The starting design was a helical minibinder of 87 residues, set against a thioesterase domain-containing protein from Alphaproteobacteria. All structures and effects on binding described here were computed, and none was tested by experiment.

Target sequence: MSEAERNFVISEPDPEFPDWKIWQLNDPDCYNSFLGKMIVRRGGNGLDDDVARVRMFPERKHRNLGDAVHGGTMMGFIDCSLFAAMRVLELGPSGYAVTLELQTHFLGSARMDEPLEAQVEITRETGRFLFMRGLVVQGENGDDNMASFTAIVKKAPRQKTDLQ

Starting binder: SAELVAQTKEEYKKVAASGNAEEFEEHMVKQEELYMEMVAENGGSGDGEDIVAVEDLLDESWELTKQLPVEDQVEVIQLIRERFRSQ

Co-folded model of the target and the binder:
Amino acid sequence: MSEAERNFVISEPDPEFPDWKIWQLNDPDCYNSFLGKMIVRRGGNGLDDDVARVRMFPERKHRNLGDAVHGGTMMGFIDCSLFAAMRVLELGPSGYAVTLELQTHFLGSARMDEPLEAQVEITRETGRFLFMRGLVVQGENGDDNMASFTAIVKKAPRQKTDLQ
Amino acid sequence: SAELVAQTKEEYKKVAASGNAEEFEEHMVKQEELYMEMVAENGGSGDGEDIVAVEDLLDESWELTKQLPVEDQVEVIQLIRERFRSQ
Repeated sequence: MSEAERNFVISEPDPEFPDWKIWQLNDPDCYNSFLGKMIVRRGGNGLDDDVARVRMFPERKHRNLGDAVHGGTMMGFIDCSLFAAMRVLELGPSGYAVTLELQTHFLGSARMDEPLEAQVEITRETGRFLFMRGLVVQGENGDDNMASFTAIVKKAPRQKTDLQ
Repeated sequence: SAELVAQTKEEYKKVAASGNAEEFEEHMVKQEELYMEMVAENGGSGDGEDIVAVEDLLDESWELTKQLPVEDQVEVIQLIRERFRSQ
């Protein structure tokens, strides 16, 4: 993989949701591509600008046998949202991290016909760690709590390549 | 300095060989606190040569946790969570 392919986040205004930006990796073989379209923003809807909001749009491949969003999809979406939050909130040099701990409480059966929205907060940052928490919500005003999570990520080591 | 980094790395290797997760976590927290203090003294910038050296030490020390028994590796993560989440 070339160095250019490692800078693989594309962030442009979404024509359908103008206050949001498309979150897209230019590597089609990554897990994020399984999740489909994702969009990101800071704040809005009464939330502080320090809250990152990430949305995905469930597709048939994301459902469980009970016609709700699969728990594994929820966990994968949450994990990917941690990276999106780092980028949106401009934390760390590359926005890349390794998840050390992710704890999720599933609070409701997420619906297939509405977007999922992760609302991610940074609770602490140290030299090598980021501590995060948030909710996955649905409903017209984000009033339905589908999951609650906390996470610890380890920031990627600083790249020592010769960049001029 | 490179000499300080080398001495601290050898100290971490000894702590890792002891298999004591709490002692290992205490050393990592001390280095994280040093890093954050140095950044604050540098106007919030992590770009100073000595700051980058401590950052590299933190990354190398994290890799040394992989030498612990699995139960201790899990405990280090739990202790880090409790140390930095509280107050």

The binder lay across several target strands and two neighboring loops. From helix 2, E32 hydrogen-bonded to the target's T126 and the backbone of G127 and R128, while binder residues Y35 and M36 leaned on the same loop. The binder's D47, in a loop, and E55 and D59, in helix 3, formed salt bridges with a basic target patch made of R128, K154 and R158.

Nonpolar contacts came from binder W62 in helix 3 and I80 and F84 in helix 4, which covered a target surface including L100, F129 and F131. Nearby, binder R81 paired with target E101.

## Variant 1: positions 46, 62 and 80

G46D, W62Y and I80S together ranked far lower than the start, which remained the working design. No reliable placement emerged. W62 had rested against the target's L100, F129 and K154, and I80 against F129 and F131. A smaller ring and a polar serine would probably cover that surface poorly, though the loop replacement may also have contributed.

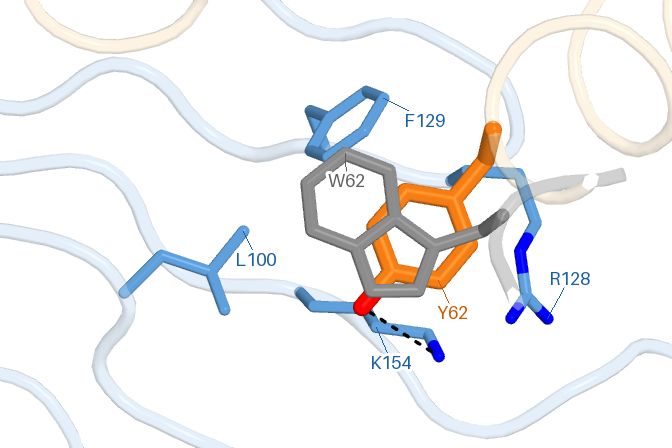
W62Y, with the old side chain in gray, the new in orange, and target residues L100, R128, F129 and K154 in blue. The close-ups each come from a single predicted structure, whose polar contacts are dashed; some don't hold up in repeat predictions, and the text doesn't count them.

## Variant 2: position 32

E32D alone was predicted to impair binding. Aspartate kept the hydrogen bonds to target T126 and the G127 and R128 backbone, but exchanged contact with F129 for packing against T126. Being one carbon shorter, it may have fitted this setting less well despite offering the same carboxylate.

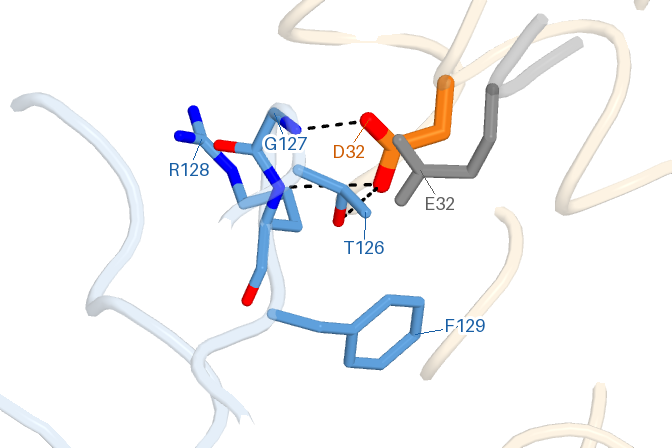
E32D beside target residues T126, G127, R128 and F129.

## Variant 3: positions 32 and 81

Pairing E32I with R81E brought a large predicted loss, and the complex could not be modeled with confidence. Isoleucine cannot accept the hydrogen bonds that E32 took from the target loop, while glutamate at 81 would turn a salt bridge with target E101 into a meeting of like charges. Either could account for the result.

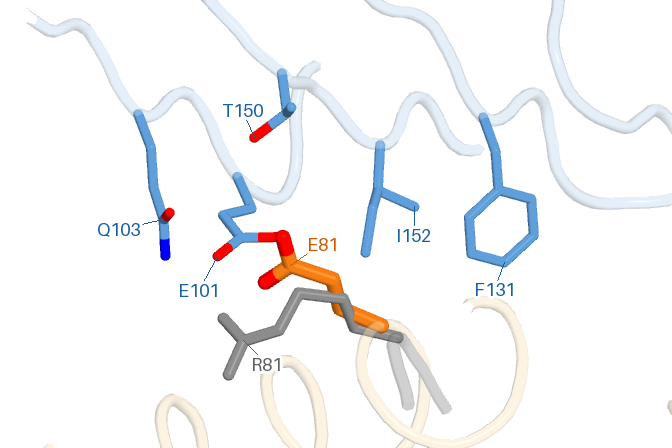
R81E near target residues E101, Q103, F131 and I152.

## Variant 4: position 58

L58M ranked higher and became the working design. In helix 3, leucine had touched only R128 of the target, whereas methionine reached G127 as well, and binder E32 gained packing against target T126. The longer, flexible side chain may have followed the contour of the loop more closely.

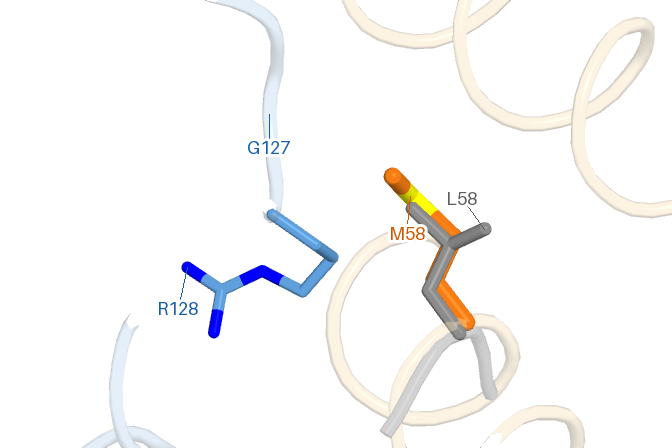
L58M beside target residues G127 and R128.

## Variant 5: positions 32 and 85

E32D combined with R85L gave a predicted loss. D32 preserved the hydrogen bonds but no longer lay against target R128. In helix 4, L85 met target F131, where arginine had made no lasting contact. Since E32D had already ranked lower alone, it was the likelier cause.

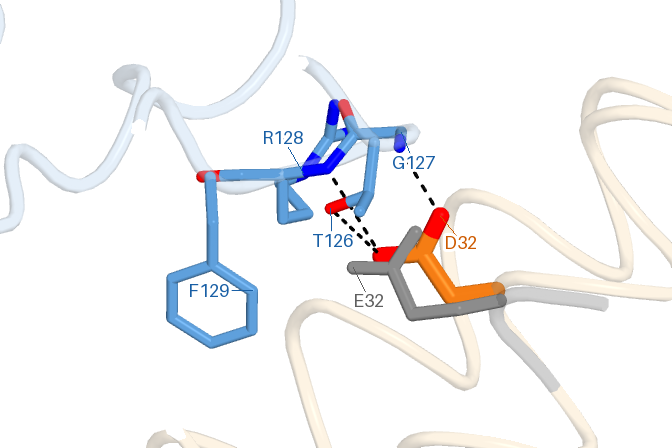
E32D with target residues T126 through F129.

## Variant 6: positions 59 and 77

With D59Y and I77L, binding was predicted to be greatly impaired, and the binder took up a different pose. D59 had formed salt bridges with target R128 and K154, whereas tyrosine lay against F129, F131 and I152. Binder position 77 moved from target E101 to T123 and R133. The new contacts apparently did not make up for the original arrangement.

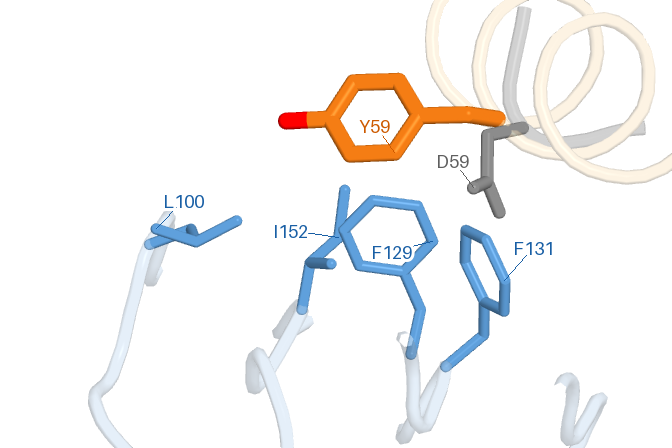
D59Y near target L100, F129, F131 and I152, with the old binder laid onto the new pose.

## Variant 7: positions 56 and 58

D56E with M58E ranked far lower, leaving the pose uncertain. The first replacement kept the charge that had paired with target K160, but the second put a carboxylate where methionine had lain against target G127 and R128. Burying a charge is costly, which may have outweighed any attraction to the arginine.

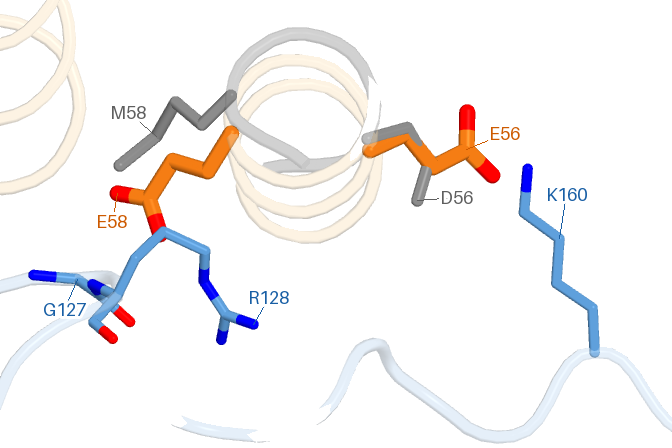
M58E and D56E laid onto the earlier pose, near target G127, R128 and K160.

## Variant 8: positions 58 and 84

A large predicted loss followed M58I and F84M, with no dependable structure to inspect. F84 had presented a flat ring to the target's R124, T126 and F131, which methionine might not reproduce. Isoleucine, branched near the backbone, might likewise lack the reach of M58 along the target loop.

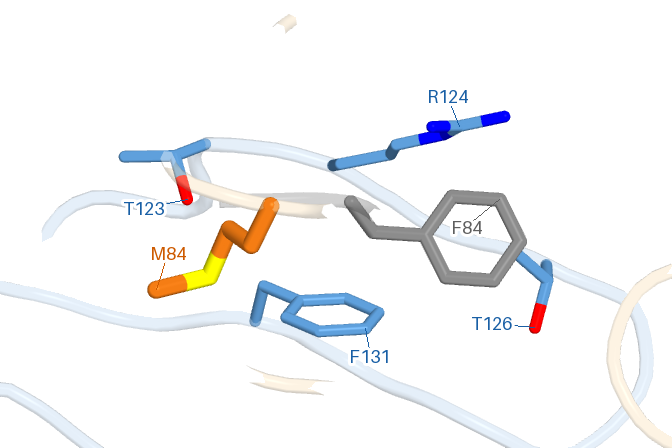
F84M among target residues T123, R124, T126 and F131.

## Variant 9: positions 32, 55 and 84

The combination of E32D, E55D and F84Y ranked lower. Y84 kept the partners of phenylalanine, and D32 kept the loop hydrogen bonds. D55 still paired with target R128 but exchanged its R158 salt bridge for a bond to that residue's backbone. Binder G46 and D47 also let go of R158, suggesting that a looser hold on this arginine contributed.

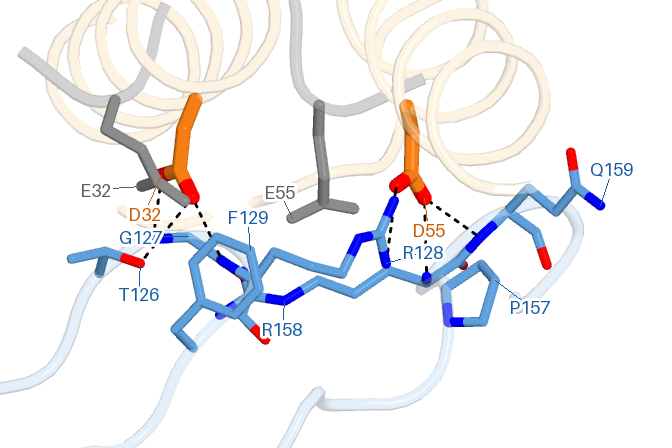
E32D and E55D with target residues including T126, R128, P157 and R158.

## Variant 10: positions 77, 80 and 84

I77V, I80A and F84I were predicted to impair binding severely, and no pose could be trusted. All three shrank side chains on the face of helix 4 that had met the target strands around E101, F129 and F131. Together they probably left that surface underfilled.

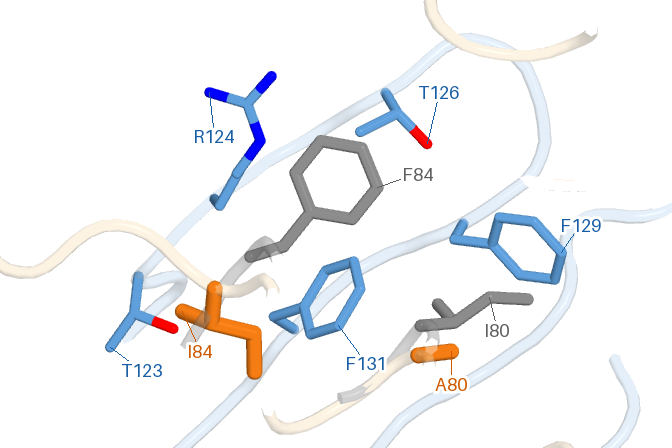
F84I and I80A opposite target residues R124, T126, F129 and F131.

## Variant 11: positions 28, 55 and 81

The variant carrying M28V, E55L and R81A ranked far lower. Its placement was unresolved, but leucine could not maintain the salt bridges to target R128 and R158, nor alanine the one to E101. Valine also shortened a helix 2 side chain that had touched target F129. These effects could not be separated.

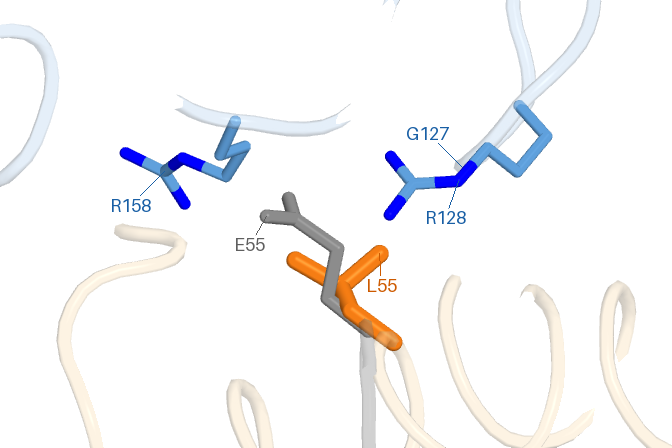
E55L near target residues G127, R128 and R158.

## Variant 12: positions 55 and 56

E55P and D56N produced a large predicted loss without a well-defined complex. They removed the charges that had engaged target R128, R158 and K160. Proline, which lacks a backbone amide hydrogen, may also have distorted helix 3.

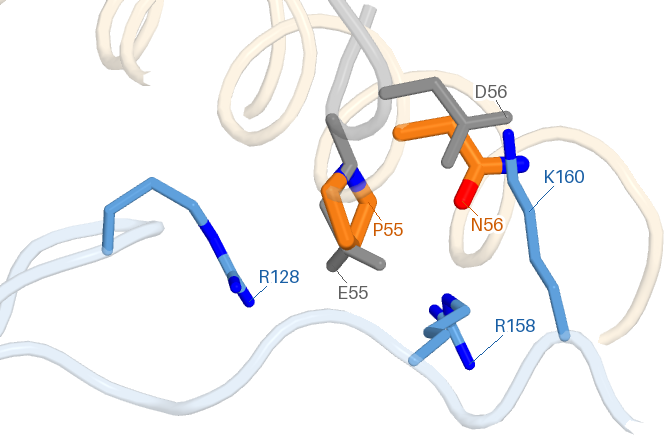
E55P and D56N laid onto the earlier pose, near target R128, R158 and K160.

## Variant 13: positions 25, 32 and 46

E25A, E32D and G46P were predicted to improve binding, and all three entered the working design. P46 kept the backbone hydrogen bond to target R158 and added packing against it. D32 retained the loop hydrogen bonds, while position 25 had no persistent contact before or after. Binder E55 and D59 gained contacts with target K160, although some contacts with K154, F129 and F131 lapsed.

Proline may have steadied the binder loop, but it was never tried alone. Given its earlier results, E32D may simply have been carried along.

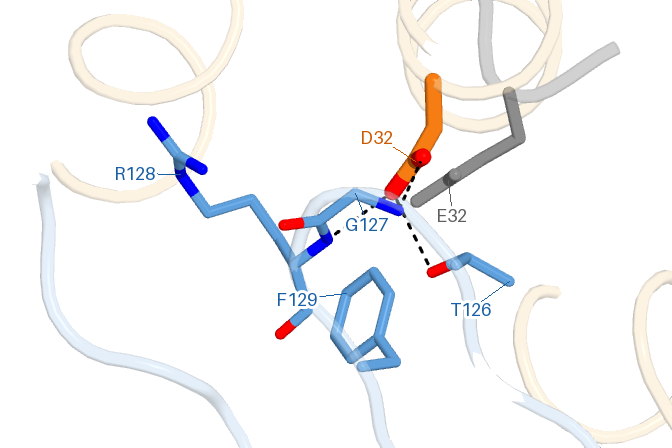
E32D against the target's T126, G127, R128 and F129.

## Variant 14: position 55

E55K by itself ranked far lower and yielded no credible pose. Glutamate had formed salt bridges with target R128 and R158, and lysine would instead bring a positive charge to both. This single replacement pointed strongly to charge complementarity at position 55.

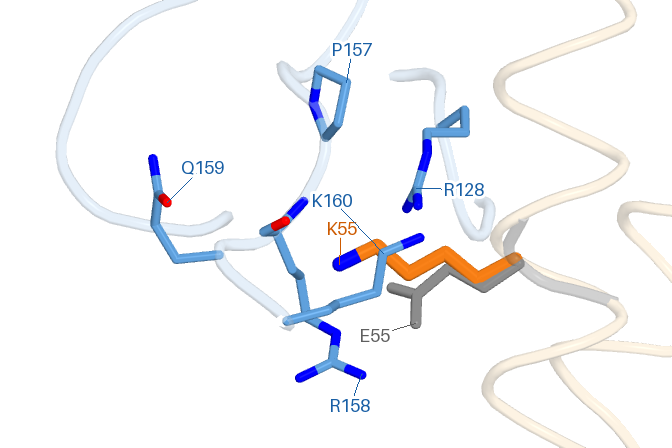
E55K laid onto the earlier pose, near target R128, R158 and K160.

## Variant 15: position 81

The replacement R81V led to a predicted loss. Valine still touched target I152 but gave up both packing and charge pairing with E101. Binder R85 took over a salt bridge to E101, and binder Q87 hydrogen-bonded to target R124, apparently without fully compensating.

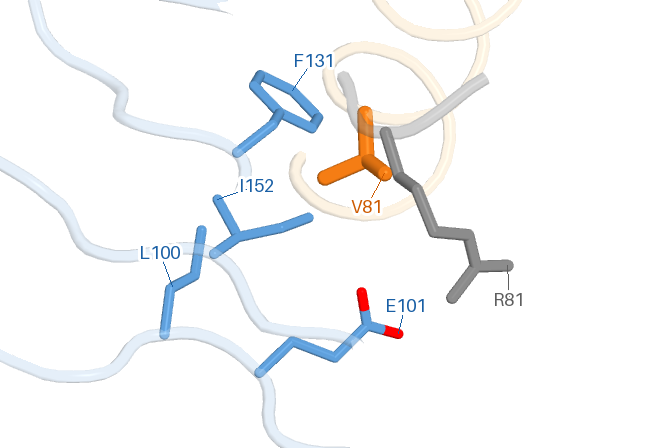
R81V beside target residues L100, E101, F131 and I152.

## Variant 16: positions 35, 55 and 58

Y35G, E55R and M58I together ranked far lower, and the binder found no settled position. Arginine repeated the charge reversal of E55K, which might have sufficed. Removing the tyrosine ring and replacing methionine could also have weakened packing around target G127.

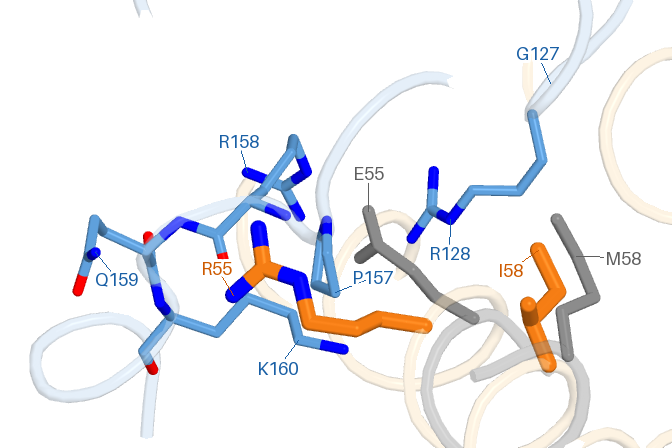
E55R and M58I laid onto the earlier pose, near target G127, R128, R158 and K160.

## Variant 17: positions 33 and 85

E33N with R85L gave a predicted gain, and both were carried forward. Neither original residue had held a steady contact. N33 only grazed target R124, whereas L85 settled against F131, and binder W62 regained contact with target F129. A few contacts elsewhere lapsed, including that of binder M58 with target G127. Added nonpolar cover for F131 was a plausible explanation, though R85L was never isolated.

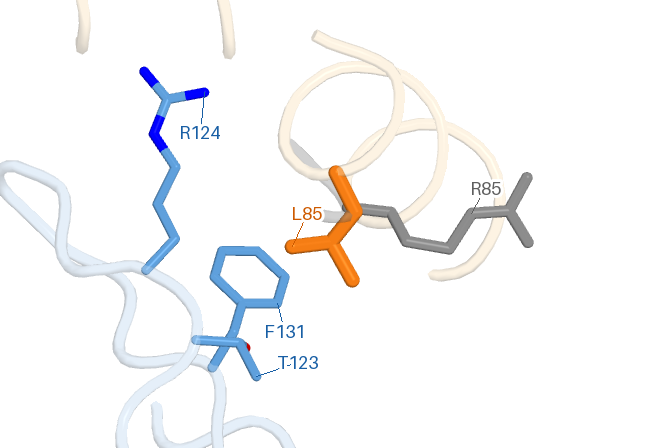
R85L near target residues T123, R124 and F131.

## Variant 18: positions 35, 55 and 87

Y35W, E55D and Q87Y were predicted to impair binding. W35 touched target G127 as tyrosine had, and Y87 lost only a marginal contact with target R124. E55 had paired with target R128, R158 and K160, but D55 reached only R128. As in variant 9, the shorter acid seemed less able to span the basic patch.

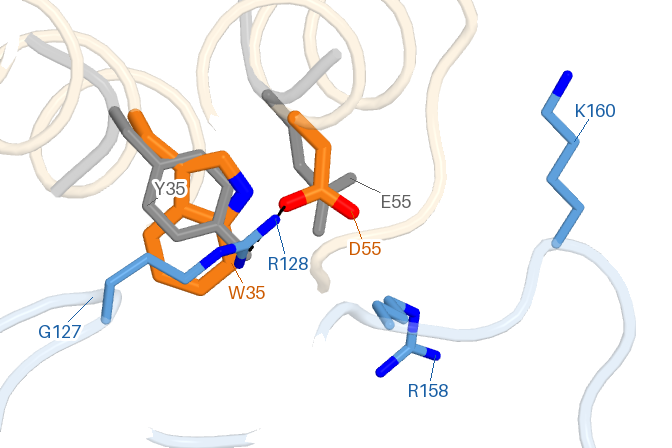
E55D and Y35W with target residues G127, R128, R158 and K160.

## The resulting design

Variant 17 was the best overall and ranked far higher than the start. It carried E25A, E32D, E33N, G46P, L58M and R85L.

Final binder: SAELVAQTKEEYKKVAASGNAEEFAEHMVKQDNLYMEMVAENGGSPDGEDIVAVEDLMDESWELTKQLPVEDQVEVIQLIRERFLSQ

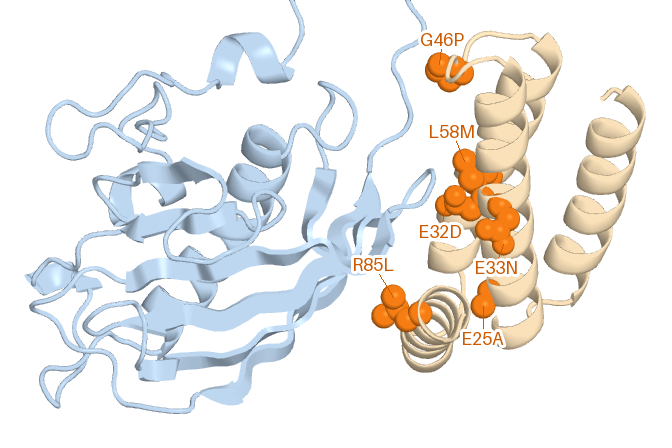
The final complex, with the target in pale blue, the binder in pale orange, and side chains that differ from the start as orange spheres.

The predictions favored a binder that met the target's R128, R158 and K160 with acids. Glutamate at binder position 55 had the clearest support, accompanied by aspartates at 47, 56 and 59. The target loop from T126 to R128 suited a carboxylate at binder position 32, with glutamate preferred in the only direct comparison, and methionine at 58. Opposite target E101, arginine was favored at 81.

Over the target's L100, F129 and F131, the favored designs kept the binder's bulky nonpolar W62, I80 and F84. Support for these residues, and for the added P46 and L85, came only from combined replacements. The predictions weighed against a positive charge at 55, removing or shortening that acid, giving up the arginine at 81, and trimming the side chains that covered the target's nonpolar surface.